# Changing an antibody Fv against a schistosome NADH dehydrogenase subunit

The target was NADH dehydrogenase [ubiquinone] 1 alpha subcomplex subunit 2 from Schistosomatidae.

Target sequence: MAKFGAKVRELRFLVAHTAPSSAGIRDFISRHYLSLKSANPHVKFMIRESEGITPKVFARYEMGKEDYISVANNTADDIISRLKTLDRV

Starting antibody: VH: QVQLVQSGAEVKKPGASVKVSCKAFGYTFTDYNIHWVRQAPGQGLEWVGWINLESGGTKYAQKFQGRVTMTRDTSISTAYMELSRLRSDDTAVYYCARTNHYDPADGLDVWGQGTMVTVSS VL: DIQMTQSPSSVSASVGDRVTIACRASQDIGNELNWYQQRPGKAPQLLIYAAKNNPSGVPSRFSGSGSGTDFTLTINSLQPEDFATYYCQQDYISSHTFGGGTKLEIK

Folding the sequences together gives this model.
């Protein structure tokens, strides 16, 4: 499971309850979220749910910086791989 | 009713700074991000960055790193963009525009009227 | 960053014509592509979101299509108010990028 550098302070997962575009991130959360959280005790983890939204993962870094990726229609495996792009060392 | 109203035109000398404001009306300010987009005369649209109005978190285009600061004052529903060490090629109309990542229609759906910033010696 | 390439850069057409405008992304962006219309002297306005969806108030003569890397905006039966510049824009990653624009002029 991915380990994030010390500069990553928070990850926020935006998820739709039922929309097909969030099927992969729902699958990711059900199978991998707790492992990811356990591997990264320095990171605050949040899930925000809203019907019909495009699923995204936001990162907050030191110095008030943010980034995100869209994970719409990604599989859980796609999401595991793409989360690495939010890492900052 | 829903609108973004920007501060007036600015004329600056090279090396100066400019701070443009963008005031929101008719909606819950912190539900949205504000993007700043500029357009040099006769040119296309260029993304400058965004600010998360709830958290204050920012992302800037690489070209503007170290020269731009985006802030907000939630008490007056106003976002700001400050651009420093101005050069003549910063001459452009600067737009603010909103998006809501919690809305299915999450493009830049409302734009300010634009603020002309002219940088000349 | 993701580069967005629009073609053509300009097009001349007559009222009633059908016009297509292309936008290509440098990588797969799924359907995370928006289109904007900018009339001379005005701010841009959102025309299409998520590649194919018309926001409220946008006429059905505007339609978007495509996914992945290749996207098209089609304007059926041009009206006088449609002569403007059109921009595509990706929001697949947080570093948004716009295409170079396509100017639609009256013939």
């Amino acid at each position: 499971m991915a380990k994030f550098g010390a500069k990553v302070r928070e990850l926020r997962f935006l998820v739709a309850h039922t929309a097909p575009s969030s099927a992969g991130i729902r699958d990711f959360i059900s199978r991998h979220y707790l492992s990811l959280k356990s591997a990264n005790p320095h990171v605050k983890f949040m899930i925000r749910e809203s019907e019909g939204i495009t699923p995204k993962v936001f990162a907050r870094y030191e110095m008030g910086k943010e980034d995100y990726i869209s994970v719409a229609n990604n599989t859980a495996d796609d999401i595991i791989s793409r989360l690495k792009t939010l890492d900052r060392v | 009713q829903v609108q973004l109203v920007q501060s007036g035109a600015e004329v600056k000398k090279p090396g100066a700074s400019v701070k443009v404001s963008c005031k929101a009306f008719g909606y819950t300010f912190t539900d949205y991000n504000i993007h700043w987009v500029r357009q040099a005369p006769g040119q296309g649209l260029e993304w400058v960055g965004w600010i998360n109005l709830e958290s204050g978190g920012t992302k800037y285009a690489q070209k503007f790193q170290g020269r731009v600061t985006m802030t907000r004052d939630t008490s007056i529903s106003t976002a700001y963009m400050e651009l420093s060490r101005l050069r003549s090629d910063d001459t452009a109309v600067y737009y603010c525009a909103r998006t809501n990542h919690y809305d299915p229609a999450d493009g830049l759906d409302v734009w300010g009227q634009g603020t002309m910033v002219t940088v000349s010696s | 960053d993701i580069q967005m390439t629009q073609s053509p850069s300009s097009v001349s057409a007559s009222v009633g014509d059908r016009v297509t405008i292309a936008c290509r992304a440098s990588q797969d962006i799924g359907n995370e592509l928006n289109w904007y219309q900018q009339r001379p002297g005005k701010a841009p306005q959102l025309l299409i979101y998520a590649a194919k969806n018309n926001p409220s108030g946008v006429p059905s003569r505007f339609s978007g299509s495509g996914s992945g890397t290749d996207f098209t905006l089609t304007i059926n039966s041009l009206q006088p108010e449609d002569f403007a510049t059109y921009y595509c824009q990706q929001d697949y990653i947080s570093s948004h990028t716009f295409g170079g624009g396509t100017k639609l002029e009256i013939k």

H: and L: mark the antibody's heavy and light chains, each numbered sequentially, and target residues carry no prefix. All structures and binding effects here were predicted by computation, not measured.

The site lay mainly on the target's strands. CDR-H2 met Gly64, Glu66 and Asp67, while CDR-H3 reached Leu14, Arg48, Lys56 and Phe58. CDR-L3 paired its backbone with those of Tyr68 and Ser70. Each mutant was compared with its parent sequence, the best design up to that point.

## L: serine 94 to aspartate

L:Ser94, in CDR-L3, hydrogen-bonded to Asp67 and the Tyr68 backbone, resting against both residues. With aspartate here, binding would probably be severely compromised. No reliable complex emerged, though repulsion from Asp67 may have contributed.

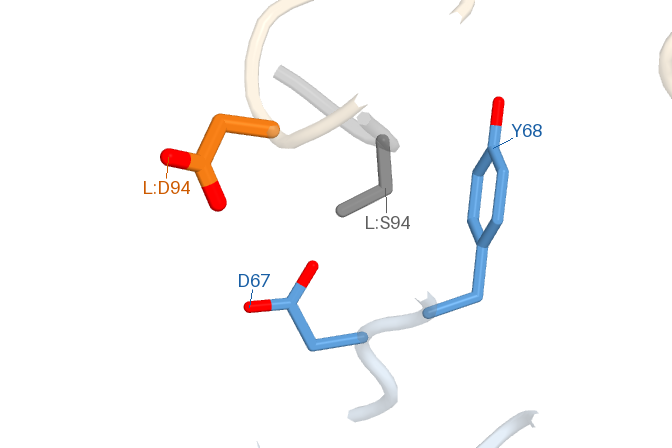
L: serine 94 (gray) to aspartate (orange), with target Asp67 and Tyr68 in blue. The close-ups each come from a single predicted structure, whose polar contacts are dashed; the text counts only contacts that most of the models share.

## H: glycine 57 to glutamine

H:Gly57, in CDR-H2, grazed Gly64 and Glu66. Introducing glutamine was a large predicted setback. The mutant could not be placed with confidence; a side chain may have disturbed the backbone pairing of neighboring H:Thr58 with the target.

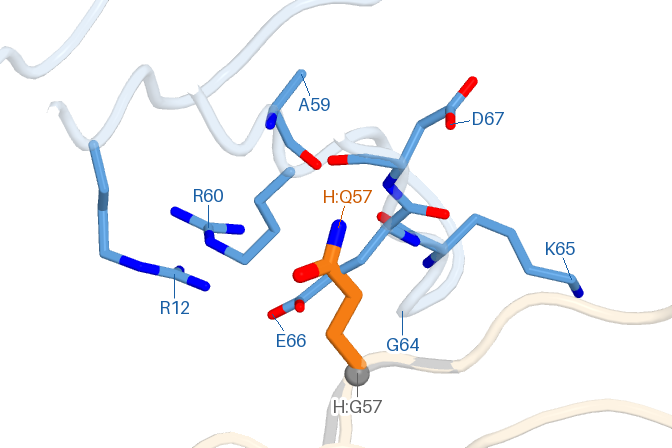
H: glycine 57 to glutamine, overlaid on the earlier pose near Gly64, Lys65 and Glu66.

## L: asparagine 31 to serine

L:Asn31, in CDR-L1, had no lasting target contact. With serine, the antibody was predicted to grip better, and this became the parent sequence. Serine made no steady contact either, and hydrogen bonds from H:His101 to Lys56 and L:Glu32 to Ser70 disappeared, so contacts did not explain the gain.

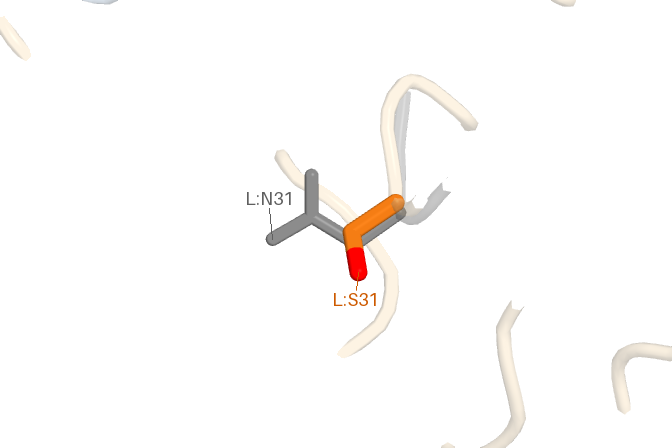
L: asparagine 31 to serine, with no target residue close enough to draw.

## H: tyrosine 102 to glutamine

H:Tyr102, in CDR-H3, lay against Leu14 and Arg48 and hydrogen-bonded to the latter. Glutamine read as a loss for modelled binding. It found no steady partner, and H:His101 lost its packing against Lys56 and Phe58. The broad aromatic ring probably helped seat the whole loop.

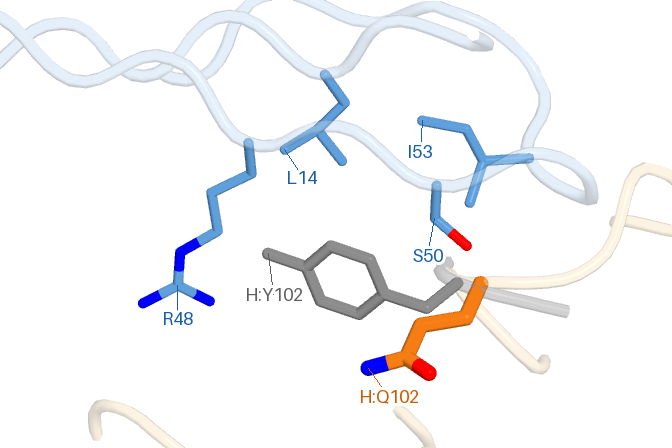
H: tyrosine 102 to glutamine, near Leu14, Arg48, Ser50 and Ile53.

## H: proline 104 to alanine

H:Pro104, also in CDR-H3, rested on Gly52. Relative to the parent sequence, alanine was predicted to disfavor complex formation. It touched Lys56 instead, while H:His101 lost packing against Lys56 and Tyr68. Proline's rigidity may have held the loop in a useful shape.

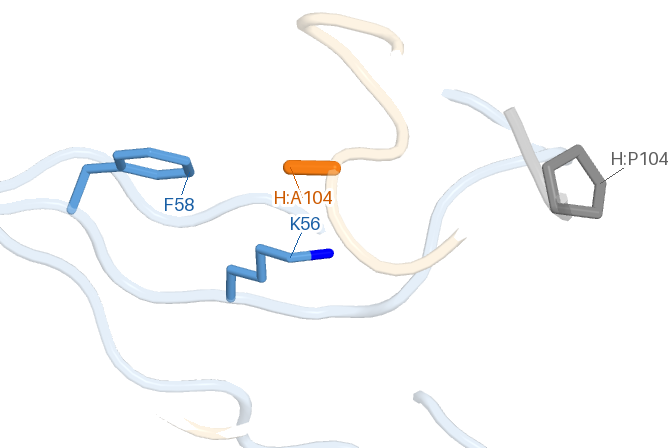
H: proline 104 to alanine, with the old binder overlaid on the new pose near Lys56 and Phe58.

## L: serine 94 to asparagine

L:Ser94 still bonded to Asp67 and Tyr68. The asparagine mutant was computed to be far looser than its parent and had no dependable pose. Since asparagine is neutral, charge alone could not explain both failures here; the larger side chains may have crowded the backbone pairing.

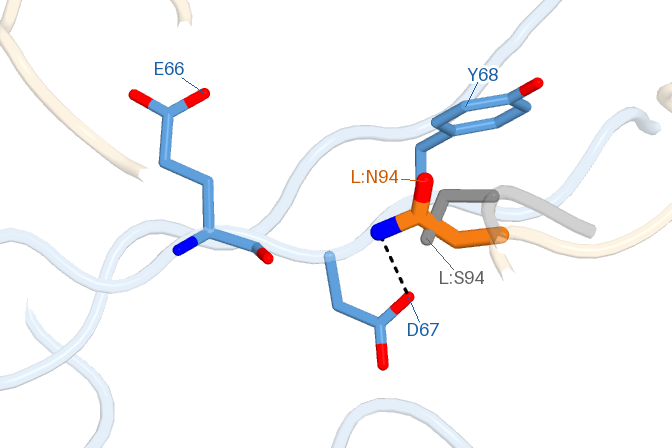
L: serine 94 to asparagine, beside Glu66, Asp67 and Tyr68.

## H: tryptophan 50 to tyrosine, H: asparagine 52 to leucine and L: glutamate 32 to aspartate

In CDR-H2, H:Trp50 covered Phe58, Glu66 and Tyr68, and H:Asn52 hydrogen-bonded to Glu66. In CDR-L1, L:Glu32 touched Ser70. With all three changes, binding would be expected to suffer greatly. No trustworthy pose remained. Tyrosine offers less surface and leucine's side chain cannot hydrogen-bond, but no single change could be blamed.

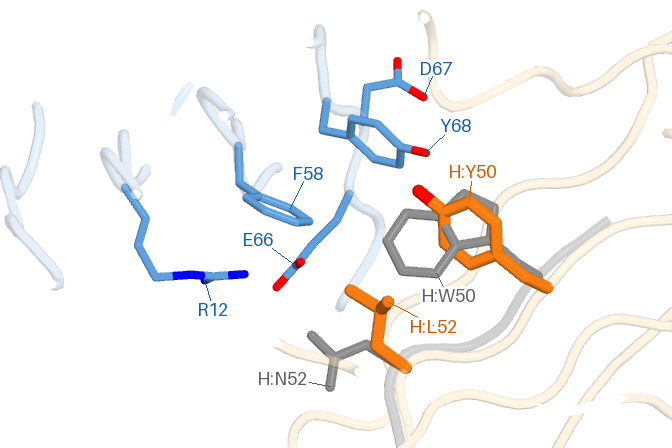
H: tryptophan 50 to tyrosine and H: asparagine 52 to leucine, near Phe58, Glu66 and Tyr68.

## H: threonine 99 to histidine

H:Thr99, in CDR-H3, made no persistent target contact. Histidine was a predicted improvement and was carried forward. It brushed Lys56 and Tyr68, and H:His101 regained its hydrogen bond to Lys56, suggesting that the larger side chain supported the loop.

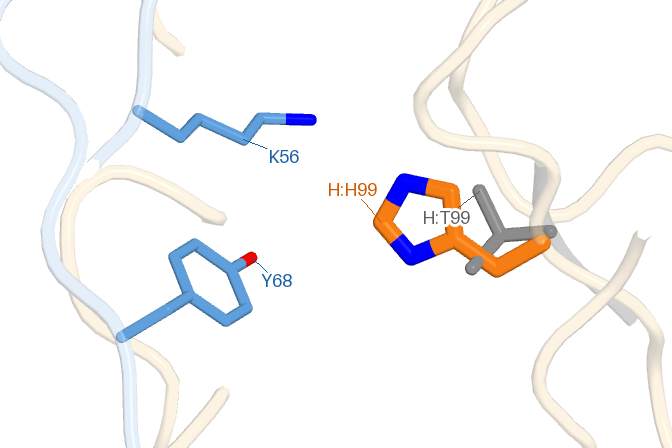
H: threonine 99 to histidine, beside Lys56 and Tyr68.

## H: glycine 57 to glutamine, with H:His99 present

In the new parent sequence, H:Gly57 still skimmed Gly64 and Glu66. With glutamine, the modelled grip was far worse. Again no reliable pose emerged, consistent with a need for glycine's small size or backbone freedom.

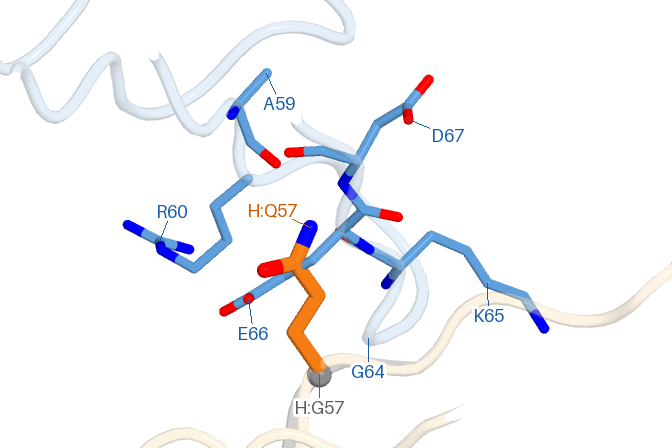
H: glycine 57 to glutamine, overlaid on the earlier pose near Arg60, Gly64 and Glu66.

## L: isoleucine 93 to proline

L:Ile93, in CDR-L3, lightly touched Tyr68, Ile69 and Arg82. Proline amounted to a large loss for predicted binding. The complex was uncertain, but proline restricts the backbone and lacks an amide hydrogen, which could have spoiled pairing with the target strand.

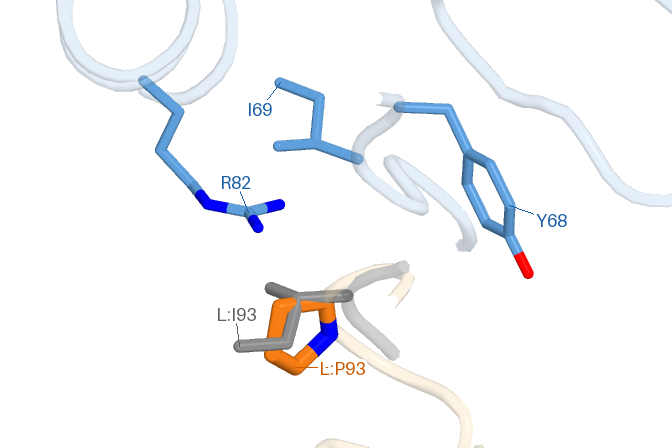
L: isoleucine 93 to proline, near Tyr68, Ile69 and Arg82.

## H: aspartate 103 to serine

H:Asp103, in CDR-H3, only grazed Ile53. Compared with the parent, serine appeared to disfavor the computed complex. That light contact survived, but hydrogen bonds from H:His101 to Lys56 and the H:Tyr102 backbone to Ser50 vanished, although H:Tyr102 gained one to Arg48. Aspartate may have helped position its neighbors.

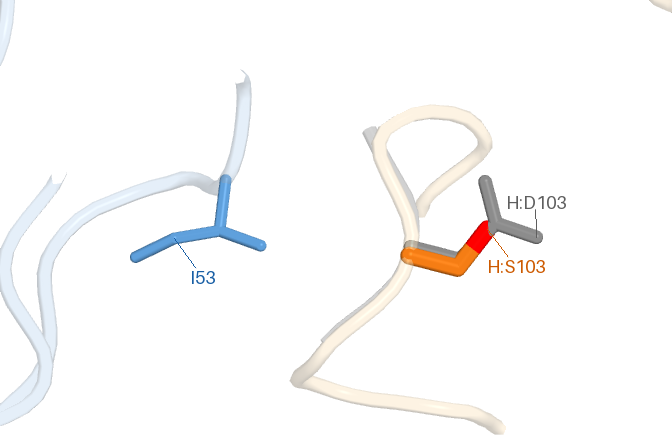
H: aspartate 103 to serine, beside Ile53.

## H: alanine 105 to isoleucine, L: proline 55 to alanine and L: serine 94 to glycine

H:Ala105 in CDR-H3 and L:Pro55 in CDR-L2 had no steady target partners, whereas L:Ser94 held Asp67 and Tyr68. This mutant was predicted to bind far more loosely. It gave no convincing pose. Losing the serine hydroxyl was one possible cause, but the changes could not be separated.

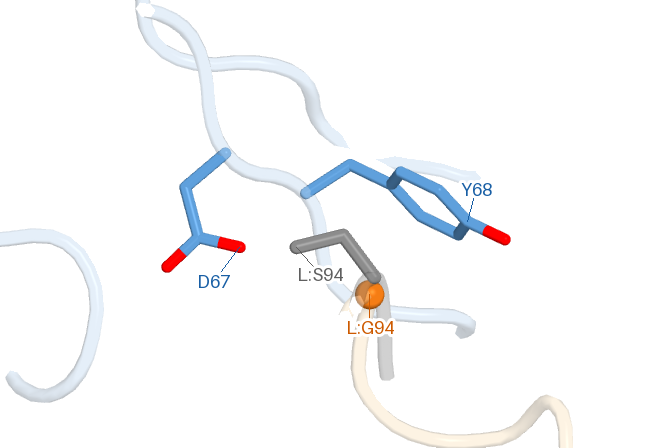
L: serine 94 to glycine, beside Asp67 and Tyr68.

## L: tyrosine 92 to glutamine

L:Tyr92, in CDR-L3, paired with the Ser70 backbone and both leaned on and hydrogen-bonded to Arg82. With glutamine, binding was expected to improve, and the mutant became the parent sequence. Glutamine kept the Ser70 pairing and reached Arg82 through its own backbone, so the ring seemed dispensable. Elsewhere, H:Asp106 gained packing against Thr54 while L:Asp91 lost its bond to Tyr68, leaving the cause unclear.

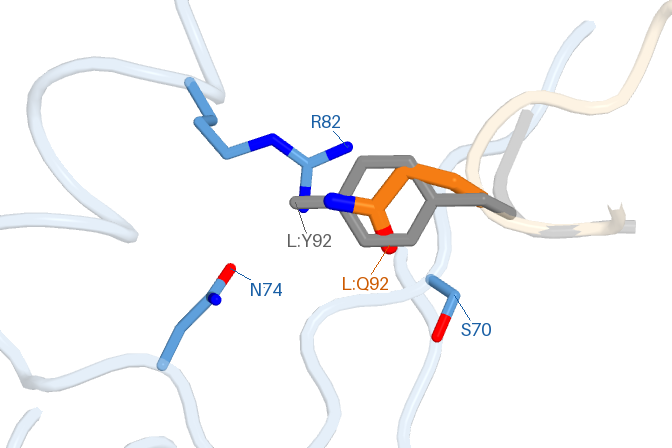
L: tyrosine 92 to glutamine, near Ser70, Asn74 and Arg82.

## L: serine 94 to glycine

L:Ser94 hydrogen-bonded to Asp67 and lay against Tyr68, pairing with its backbone. Introduced alone, glycine was a major setback for predicted binding. Only the backbone bond remained. In this parent, losing serine's contacts or loosening the loop probably carried a cost.

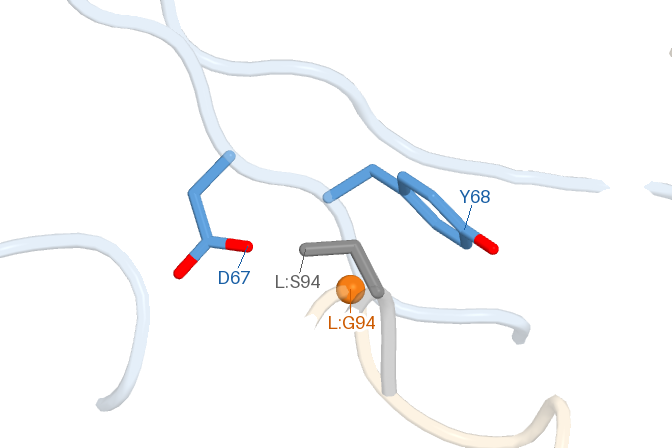
L: serine 94 to glycine, with Asp67 and Tyr68.

## H: asparagine 33 to phenylalanine

H:Asn33, in CDR-H1, scarcely reached Phe58. With phenylalanine, the antibody was predicted to grip worse. The new ring did settle against Phe58, normally a favorable pairing, so the contacts did not explain the loss.

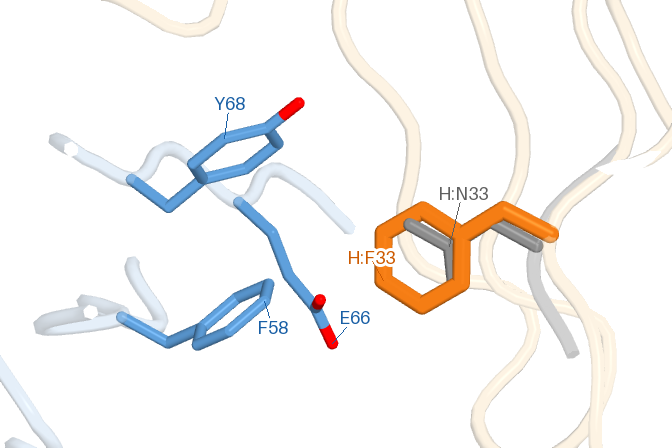
H: asparagine 33 to phenylalanine, near Phe58, Glu66 and Tyr68.

## H: asparagine 33 to phenylalanine, L: isoleucine 93 to threonine and L: serine 94 to glycine

H:Asn33 grazed Phe58, L:Ile93 brushed Tyr68, Ile69 and Arg82, and L:Ser94 bonded to Asp67 and Tyr68. Together, the changes counted as a gain for predicted binding, and all were kept.

H:Phe33 met Phe58, while the backbones of L:Thr93, L:Gly94 and L:Asp91 all hydrogen-bonded to Tyr68. H:Asp106 lost its hold on Thr54. Two of these changes had each hurt this same parent, so their effects depended on context, perhaps because CDR-L3 settled differently. Threonine was never tested alone and could not be given the credit.

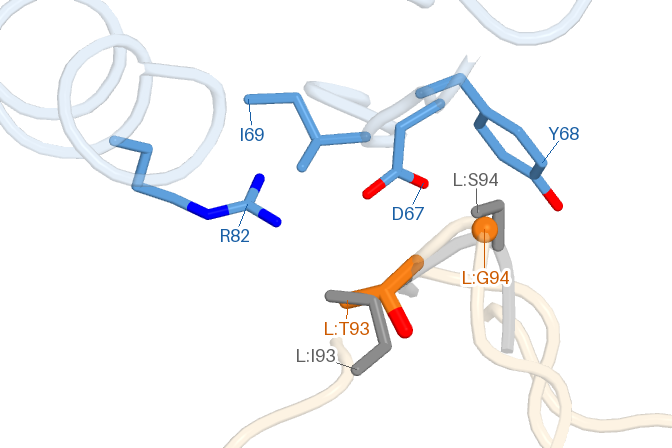
L: serine 94 to glycine and L: isoleucine 93 to threonine, near Asp67, Tyr68, Ile69 and Arg82.

## H: phenylalanine 33 to leucine

H:Phe33 now rested against Phe58. Relative to this parent, leucine was predicted to strongly disfavor complex formation. It still touched Phe58, but H:His101 traded packing against Phe58 and Tyr68 for backbone bonds to Thr54, and H:Tyr102 left Leu14. In this background, the ring may have kept CDR-H3 in place.

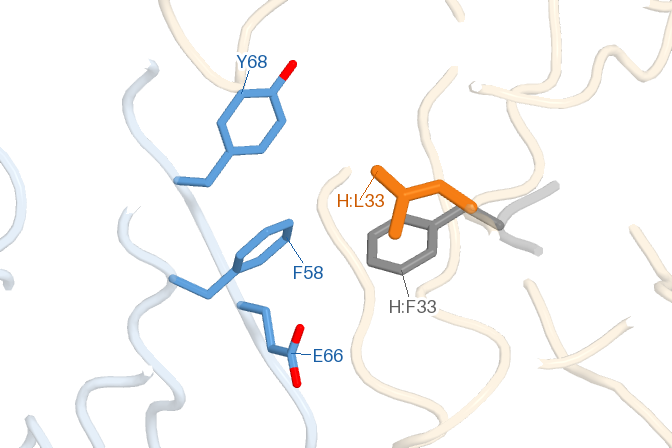
H: phenylalanine 33 to leucine, near Phe58, Glu66 and Tyr68.

## The final design

The best design carried H:Phe33, H:His99, L:Ser31, L:Gln92, L:Thr93 and L:Gly94. It had a confidently modelled interface and was predicted to bind far better than the starting antibody.

Final sequence: VH: QVQLVQSGAEVKKPGASVKVSCKAFGYTFTDYFIHWVRQAPGQGLEWVGWINLESGGTKYAQKFQGRVTMTRDTSISTAYMELSRLRSDDTAVYYCARHNHYDPADGLDVWGQGTMVTVSS VL: DIQMTQSPSSVSASVGDRVTIACRASQDIGSELNWYQQRPGKAPQLLIYAAKNNPSGVPSRFSGSGSGTDFTLTINSLQPEDFATYYCQQDQTGSHTFGGGTKLEIK

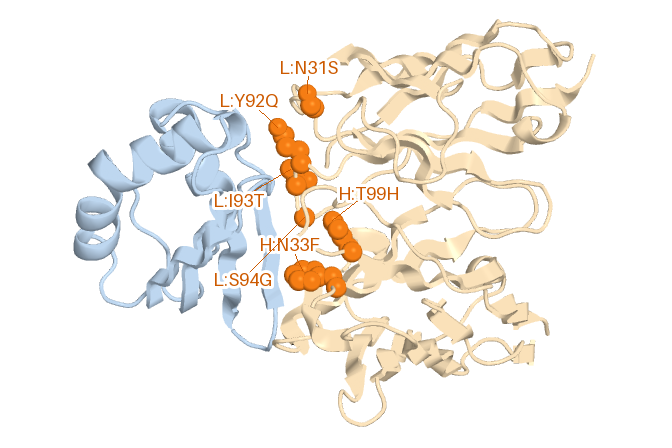
The final complex, with the target pale blue, the binder pale orange and changed side chains as orange spheres.

## What this target wants from a binder

The predictions favored ring-shaped side chains over the target's strands: H:Trp50 and H:His101 around Tyr68, the latter also on Lys56 and Phe58, and H:Tyr102 on Leu14 and Arg48. Histidine at H:99, aspartate at H:103 and proline at H:104 appeared to support CDR-H3. Charged target residues had polar partners, with H:Asn52 and H:Ser55 bonding to Glu66, and salt bridges joining H:Lys59 to Asp67, H:Asp106 to Lys56 and H:Glu54 to Arg48.

They also favored backbone hydrogen bonds, from H:Thr58 to Gly64 and Glu66 and from L:91 through L:94 to Tyr68 and Ser70. These went with glycine at H:57, glutamine rather than tyrosine at L:92, and a small residue at L:94. Glycine at L:94 and phenylalanine at H:33 were favored only together, alongside L:Thr93.

The predictions argued against glutamine at H:57, proline at L:93, aspartate or asparagine at L:94, removing the H:Tyr102 ring, and replacing H:Phe33 with leucine.